# A nanobody against the helix and loop site of PH0763

An arginine on a loop, next to a phenylalanine and a largely nonpolar helix face, marks this site on PH0763, a putative transcriptional regulatory protein from Thermococci. The binder is a nanobody. Every structure and binding effect here is inferred by computation, and none is observed experimentally.

Target sequence: MKTFLTEQQIKVLVLRAKGLKQSEIAKILKTTRANVSILEKRALEKIEKAKNTLLLWEQINSKVNVNVKAGEDIFSVPEKLFKKADEAGVKVPYSTAEIIAFLVEHAPIENRLAKRDFVIFLDSKNRLRISDCLINLDEIEKK

Starting nanobody: DVQLVESGGGLVQPGGSLRLSCAASESISSSQAMAWYRQGPGEQRELVAVIVGPSNAAYADSVKGRFTISRDNAKNMVYLLMSNLRPEDTAVYYCNRPRNGPWGQGTQVTVSS

Backbone model:
């Protein structure tokens, strides 16, 4: 199986998952603790980028997404989401309360206002997702 | 972690009313969202109501217009006022932040003739 992780990065992550400290891993891999630290940091960075890549792919393919601007009242979002879903012929499997609860737990908000721009969308399994990557077709179409 | 204790459940006839209470072990910030959930016999736990800030509320479609969530931060309390109760409202009711657990014991509401 091809992955972005190197063999050494995989070894470090496996040993960390087993509960070993970086110093213990360094002894096993016959290297320095500093090198283990670098390997782990780089491995985790690759994992985070891979997660963001998959999230962005789901967002690009989503039929139901809503851009929420900084300062926007999150209580306006469920109606927007339902409207987009109606236009796309998709049933939203969540109530207004469930959408608000999701936003409070996962979105960048303070009280009921968005702290910064984000996107809420339904992924390919009809789960709610949050992304901070704003896709702007106008920018892409400008050459 | 804040401990949350639900109370106020009981047996009530259809069309009746009941107020559930949720006592928090510590102060709850007015900016923290709080929610009521329920789990009926053989059903998955579902979100019933959420309150954001001092008074902004949203509800499940099945209870909208009949249930009211409120809070009193001075008393560290969250409430659920249930009106016009129906047999399908029979469930164990839980109070929590908008998250998936951990869950307390809940309070049983039974709506029956």
């Amino acid at each position: 199986m091809k992955t972005f992780l190197t063999e050494q990065q995989i070894k470090v992550l496996v040993l960390r998952a087993k509960g070993l400290k970086q110093s213990e891993i360094a002894k096993i891999l016959k290297t320095t603790r500093a090198n283990v630290s670098i390997l782990e940091k780089r491995a985790l960075e690759k994992i985070e980028k891979a997660k963001n890549t998959l999230l962005l792919w789901e967002q690009i393919n989503s039929k139901v997404n809503v851009n929420v601007k900084a300062g926007e009242d999150i209580f306006s979002v469920p109606e927007k989401l339902f409207k987009k879903a109606d236009e796309a012929g998709v049933k939203v499997p969540y109530s207004t309360a469930e959408i608000i609860a999701f936003l409070v737990e996962h979105a960048p908000i303070e009280n009921r206002l968005a702290k910064r721009d984000f996107v809420i969308f339904l992924d390919s399994k009809n789960r709610l997702r949050i992304s901070d990557c704003l896709i702007n077709l106008d920018e892409i179409e400008k050459k | 972690d804040v401990q949350l204790v639900e109370s106020g459940g009981g047996l009530v006839q259809p069309g009746g009313s009941l107020r559930l209470s949720c006592a928090a072990s510590e102060s709850i910030s007015s900016s923290q969202a709080m929610a009521w959930y329920r789990q009926g016999p053989g059903e998955q736990r579902e979100l019933v109501a959420v309150i954001v800030g001092p008074s902004n509320a949203a509800y499940a479609d099945s209870v909208k217009g009949r249930f009211t969530i409120s809070r009193d931060n001075a008393k560290n309390m969250v409430y659920l006022l249930m009106s016009n109760l129906r047999p399908e409202d029979t469930a164990v009711y839980y109070c929590n932040r908008p998250r998936n657990g951990p869950w307390g014991q809940g309070t049983q509401v039974t709506v029956s003739s």

Numbering runs sequentially along each chain, with no antibody scheme. Each step makes one or more swaps in the baseline, the best nanobody so far.

## CDR2 and its neighbours

Step 1 combines p.Ala33Trp, p.Val50Phe and p.Tyr59Gln. The binder's Ala33 rests on target Val104, Val50 sits against target Ala97 and Ile100, and Tyr59 grazes target Thr96 and Ala97. The variant is predicted to be strongly affinity-lowering. No reliable pose emerges, possibly because the new aromatic rings crowd the helix.

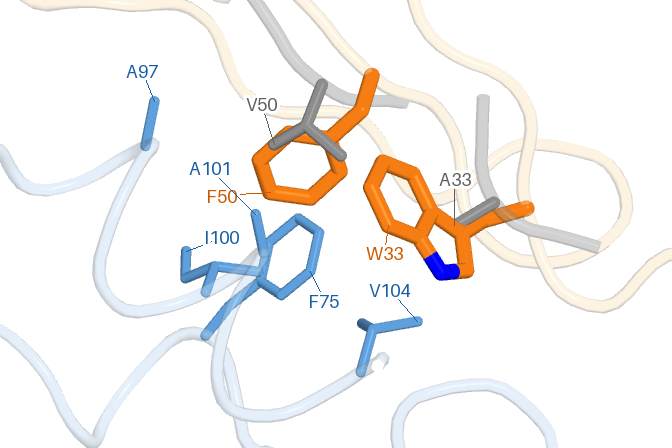
Swaps p.Val50Phe and p.Ala33Trp near target Ala97, Ile100 and Val104, with old side chains gray, new ones orange and target residues blue. Each close-up shows one of several predicted models, with close polar atoms joined by dashes; only those that persist from model to model count as bonds in the text.

Step 2 brings p.Asn56Pro, p.Ala57Ser and p.Ala58Gly. Binder Asn56 lies against target Phe75 and Arg112, hydrogen-bonding to the arginine. Ala57 brushes that phenylalanine, and Ala58 nestles against target Thr96, Ala97 and Ile100. With these installed, we expect a far inferior binder. The model cannot place it with confidence; losing both a hydrogen-bonding amide and a well-seated methyl may be the trouble.

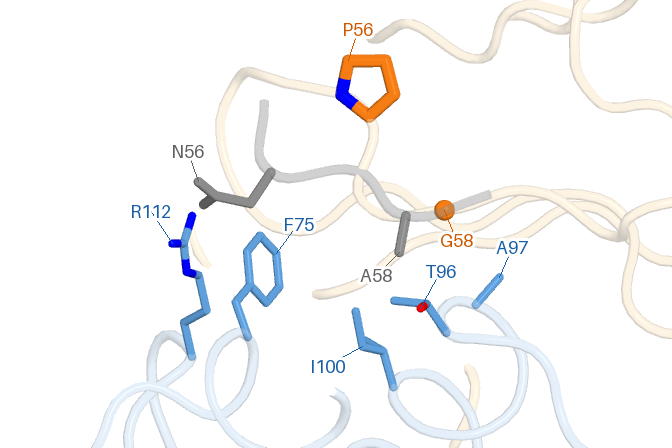
Swaps p.Ala58Gly and p.Asn56Pro beside target Phe75, Thr96, Ala97, Ile100 and Arg112.

Step 3 is p.Asn56Asp alone, changing the amide that meets target Phe75 and Arg112. It gives a predicted affinity gain and becomes the baseline. Aspartate keeps those contacts and forms a salt bridge with the arginine, while binder Pro98 now reaches target Val104. Adding a complementary charge without changing size is the likely benefit.

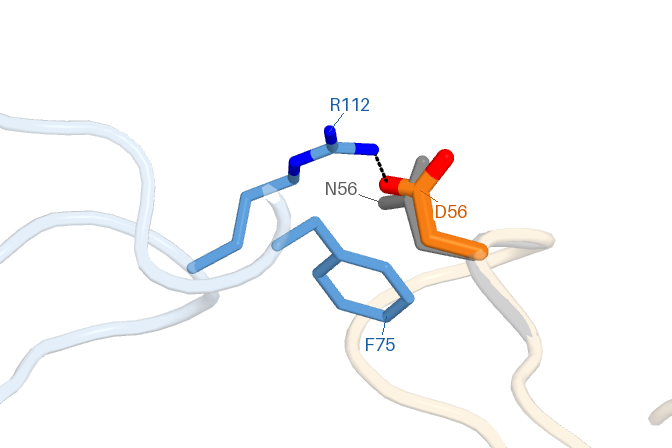
Swap p.Asn56Asp with target Phe75 and Arg112.

Step 4, p.Ala58Gly, removes the methyl lying against target Thr96, Ala97 and Ile100. The prediction classes it as affinity-reducing. The nanobody adopts a different pose, with glycine only skimming target Ala97, Glu98 and Ala101. That methyl probably helps hold CDR2 in register on the helix.

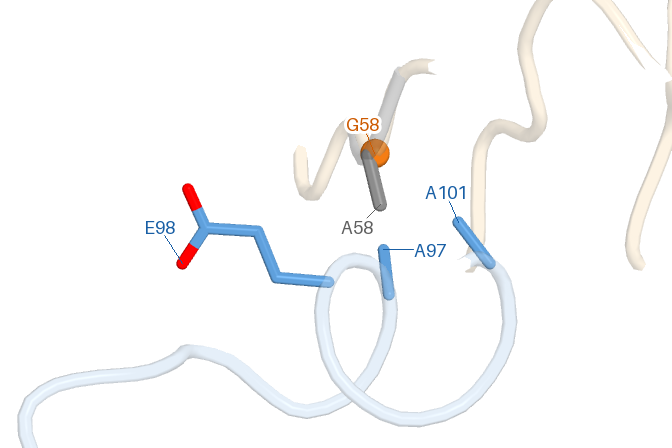
Swap p.Ala58Gly near target Ala97, Glu98 and Ala101, with the old binder laid onto the new pose.

Step 5 joins p.Val52Glu, p.Tyr59Ser and p.Pro98Leu. Binder Val52 contacts target Phe75, Val104, Asn111 and Arg112; Tyr59 lightly touches target Ser95, Thr96 and Ala97; Pro98 rests on target Ala101 and Val104. If these go in, the baseline should remain much the better binder. There is no dependable pose. Burying a carboxylate among nonpolar side chains is one plausible cost, even with an arginine nearby.

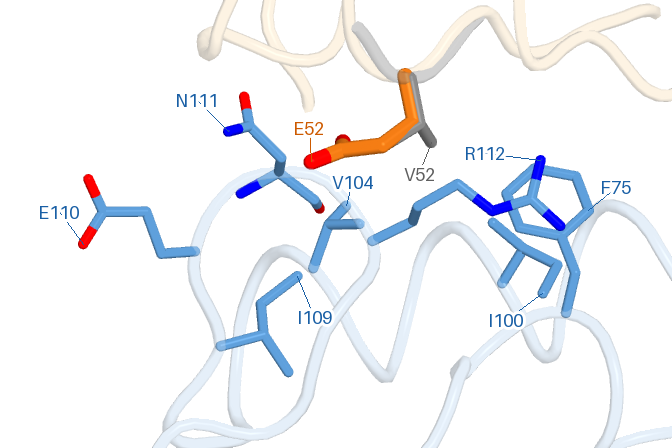
Swap p.Val52Glu laid onto the earlier pose, among target Phe75, Ile100, Val104 and Arg112.

Step 6 pairs p.Asp56Asn with p.Arg99His. Binder Asp56 holds the salt bridge to target Arg112, and Arg99 just reaches target Glu105. With this pair, affinity will probably decrease. Histidine settles against target Ala101 and Glu105, but the salt bridge reverts to a hydrogen bond. Undoing step 3 could account for the loss, leaving the histidine's own effect unknown.

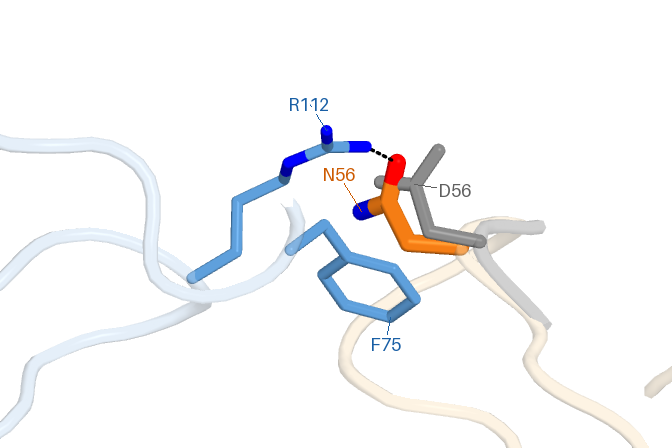
Swap p.Asp56Asn beside target Phe75 and Arg112.

Step 7 makes p.Ala33Val, p.Asp56Glu and p.Ala58Ser, altering the binder's contacts with target Val104, with Phe75 and Arg112, and with Thr96, Ala97 and Ile100, respectively. The variant is computed to be sharply affinity-lowering, with no trustworthy pose. Each side chain grows, so a tight fit may be disturbed even though the negative charge is kept.

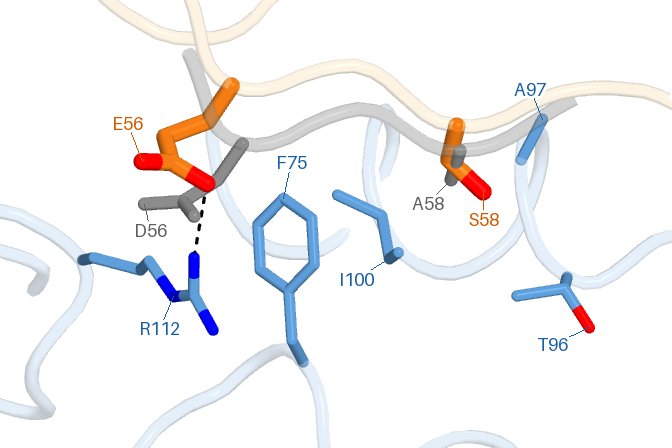
Swaps p.Ala58Ser and p.Asp56Glu near target Phe75, Thr96, Ile100 and Arg112.

## CDR1 and the CDR2 strand

Step 8, p.Ser30Glu, changes a CDR1 serine that has no steady contact with the target. With it installed, we expect a roughly equivalent binder, and the baseline stays. The glutamate finds no lasting partner either, presumably remaining in solvent.

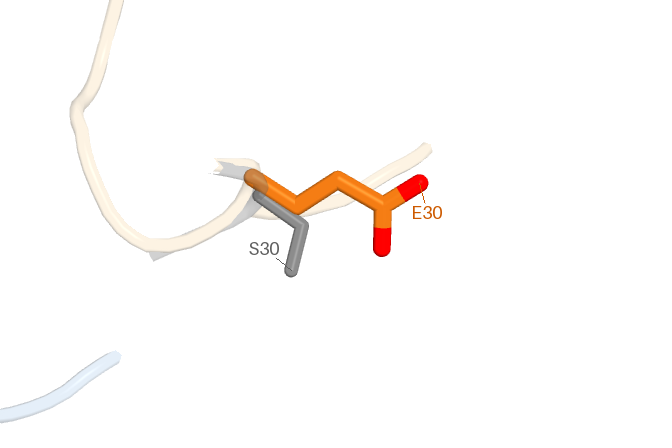
Swap p.Ser30Glu, with no target residue close enough to draw.

Step 9 is p.Ala58Asp, at the binder alanine seated on target Thr96, Ala97 and Ile100. The predicted affinity loss is large, and no convincing pose remains. This spot offers a carboxylate no positive partner to repay the loss of its water. Taken with the glycine result, it seems to want a small nonpolar group.

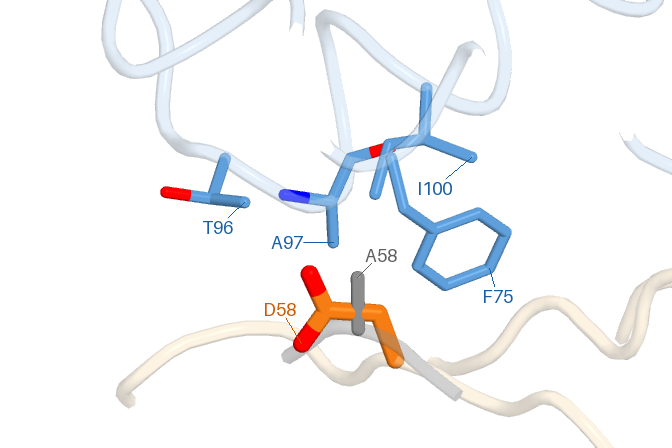
Swap p.Ala58Asp among target Phe75, Thr96, Ala97 and Ile100.

Step 10 couples p.Gln32Pro with p.Asp56Ser. Binder Gln32 makes no steady contact, while Asp56 lies against target Phe75 and salt-bridges to Arg112. The pair is classed as affinity-enhancing in the prediction, and both swaps carry forward. Serine keeps the same neighbours and hydrogen-bonds to the arginine, proline stays off the target, and binder Pro98 loses target Val104. These contacts do not explain the gain. Proline may stiffen CDR1, or serine may fit more easily, but a salt bridge is evidently optional.

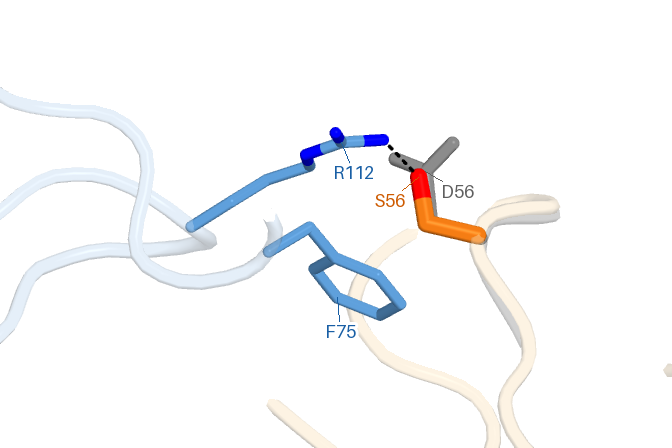
Swap p.Asp56Ser with target Phe75 and Arg112.

Step 11 combines p.Ala58Val, at the contact with target Thr96, Ala97 and Ile100, and p.Tyr59Gln, where the tyrosine skims target Ser95 and Ala97. If both go in, the baseline is predicted to bind far better than the variant. Valine keeps the alanine's partners, and glutamine only grazes target Ala97. Binder Arg99 closes on target Glu105, but Val50 loses target Ile100. The branched valine may prop the surfaces apart, though losing the tyrosine could also matter.

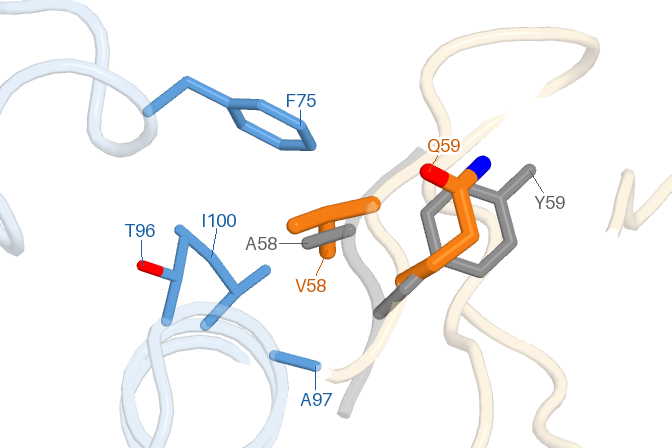
Swaps p.Ala58Val and p.Tyr59Gln near target Phe75, Thr96, Ala97 and Ile100.

## CDR3 and the loop contact

Step 12 brings p.Ser56Ala, p.Ala57Ser and p.Pro98Asp. Binder Ser56 hydrogen-bonds to target Arg112, Ala57 brushes target Phe75, and Pro98 rests on target Ala101. With these swaps, affinity will probably fall steeply. The pose becomes uncertain. Deleting the hydroxyl and putting an acid near target Glu105 are both plausible causes.

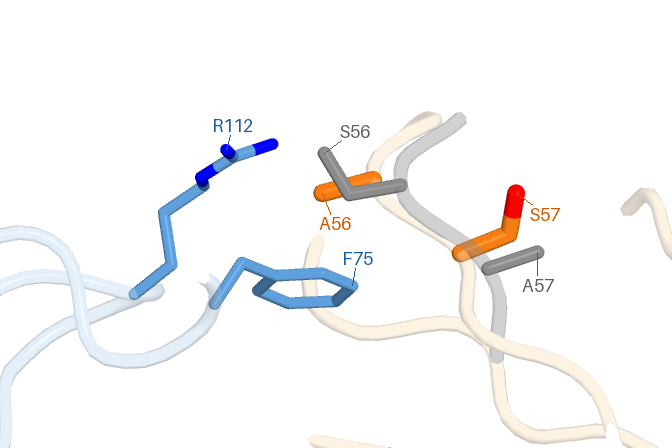
Swaps p.Ser56Ala and p.Ala57Ser beside target Phe75 and Arg112.

Step 13, p.Gly101Ser, alters a CDR3 glycine with no stable target contact. The variant is predicted to be affinity-lowering. Serine makes no steady contact either, yet binder Ala33 loses target Val104 as Arg99 moves onto target Glu105. The effect looks indirect, perhaps because the loop needs a backbone shape that glycine adopts more readily.

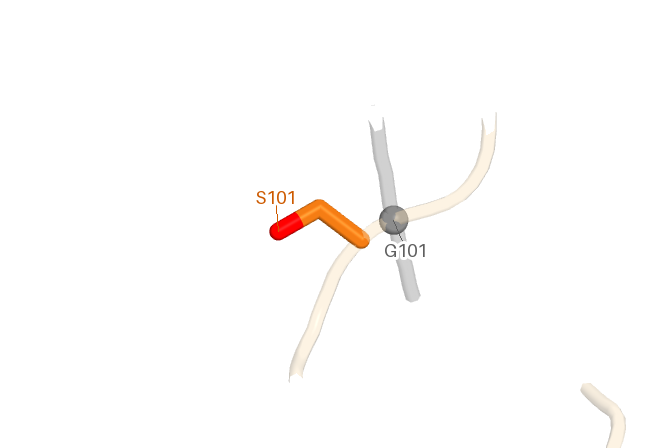
Swap p.Gly101Ser, with no target residue within drawing range.

Step 14 pairs p.Ser56Arg with p.Tyr59Arg. The binder's serine meets target Phe75 and Arg112, and its tyrosine lightly touches target Ser95 and Ala97. With both installed, we expect a much inferior binder. No credible pose is found. A long, positive side chain facing target Arg112 could both crowd and repel it.

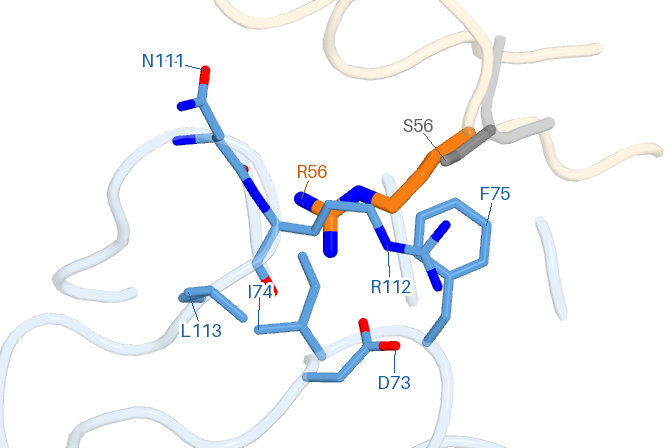
Swap p.Ser56Arg laid onto the earlier pose, near target Asp73, Phe75, Asn111 and Arg112.

Step 15 makes p.Val50Trp, p.Ser56Gln and p.Asn100Lys. Binder Val50 sits on target Ala97 and Ile100, Ser56 bonds to target Arg112, and Asn100 has no steady partner. The result is a large predicted affinity loss, without a well-defined pose. As in step 1, an aromatic at binder position 50 may be too bulky, though it again arrives with other changes.

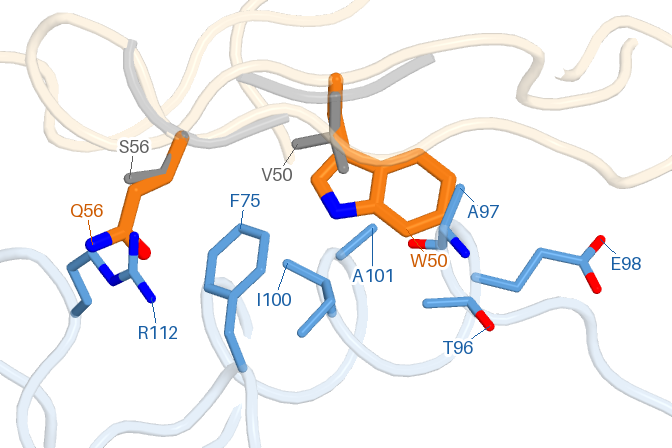
Swaps p.Val50Trp and p.Ser56Gln laid onto the earlier pose, near target Phe75, Ala97, Ile100 and Arg112.

## CDR3 and CDR1 along the helix

Step 16 joins p.Pro98Gly and p.Gly101Ser. The binder's proline lies on target Ala101, while its glycine has no lasting contact. The prediction classes the pair as strongly affinity-reducing, and the binding mode is unresolved. The serine alone costs less in step 13, so removing the proline's nonpolar ring and rigidity probably adds to the damage.

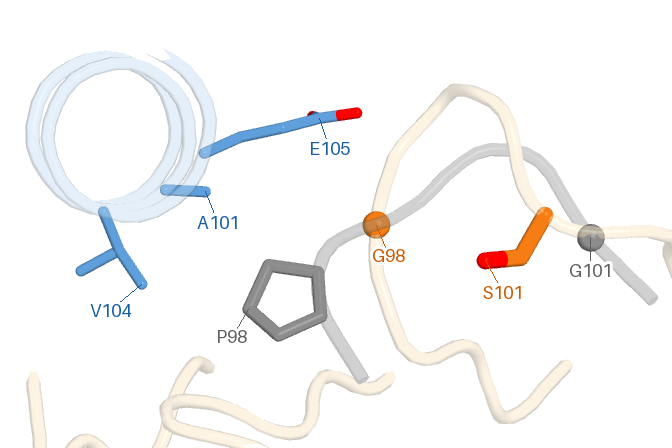
Swaps p.Pro98Gly and p.Gly101Ser, with target Ala101, Val104 and Glu105.

Step 17 combines p.Ala33Gly, p.Ala57Arg and p.Arg99Ser. Binder Ala33 rests on target Val104, while Ala57 and Arg99 only graze target Phe75 and Glu105, respectively. If these go in, the variant should roughly match the baseline, which is retained. All the new residues touch their old partners only lightly, and binder Pro98 regains target Val104. These positions seem fairly tolerant, although opposing effects could cancel.

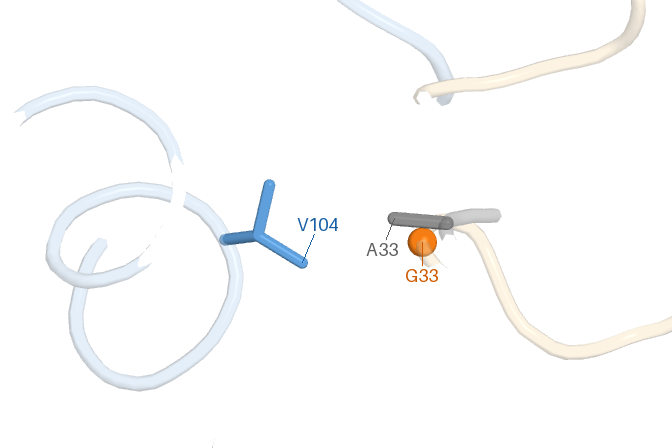
Swap p.Ala33Gly beside target Val104.

Step 18 brings p.Ser31Ile, p.Pro98Leu and p.Arg99Asn. Binder Ser31 has no steady contact, Pro98 sits on target Ala101, and Arg99 skims target Glu105. With these swaps, affinity will probably increase, and the variant becomes the baseline. Leucine spreads across target Ala101, Val104 and Glu105, isoleucine stays clear, and asparagine only brushes the glutamate. Binder Tyr59 gains a backbone-to-backbone hydrogen bond with target Ala97, while Ala33 loses target Val104. Broader nonpolar coverage is a plausible reason, but no swap is isolated. The same leucine appears in step 5, so that loss probably depends on its companions.

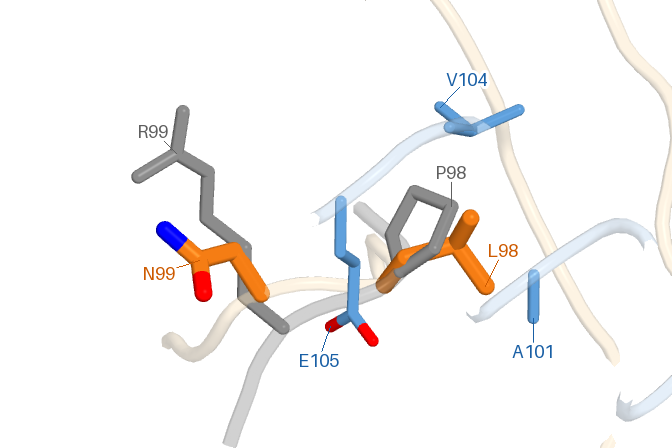
Swaps p.Pro98Leu and p.Arg99Asn along target Ala101, Val104 and Glu105.

## The whole interface

The best design overall comes from step 18 and differs from the start by p.Ser31Ile, p.Gln32Pro, p.Asn56Ser, p.Pro98Leu and p.Arg99Asn. It is predicted to bind far better than the starting nanobody, with moderate confidence in the modelled interface.

Final nanobody: DVQLVESGGGLVQPGGSLRLSCAASESISSIPAMAWYRQGPGEQRELVAVIVGPSSAAYADSVKGRFTISRDNAKNMVYLLMSNLRPEDTAVYYCNRLNNGPWGQGTQVTVSS

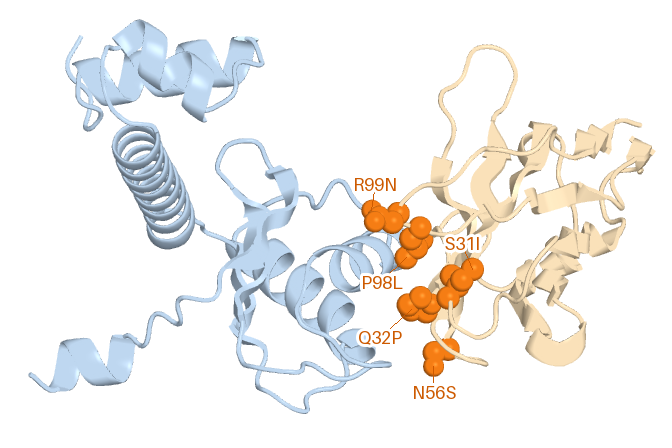
The final complex, with the target pale blue, the binder pale orange and side chains that differ from the start as orange spheres.

The predictions favor a compact, nonpolar surface against the target helix. Binder Leu47 covers target Ala97 and Glu98, Val50 covers Ala97 and Ile100, and Val52 lies between Phe75 and Val104. At binder position 58, alanine does best of the residues tried, and neighbouring Tyr59 supplies a backbone hydrogen bond. Target Arg112 appears to want a short hydrogen-bond acceptor at binder position 56, such as serine or aspartate. Leucine at binder position 98 suits the farther stretch of helix, while glycine is preferred to serine at 101.

The clearest things to avoid are glycine or aspartate at binder position 58. With less certainty, because the swaps come in groups, the predictions also disfavor aromatics at 50, acids at 52 or 98, and long or positive side chains at 56.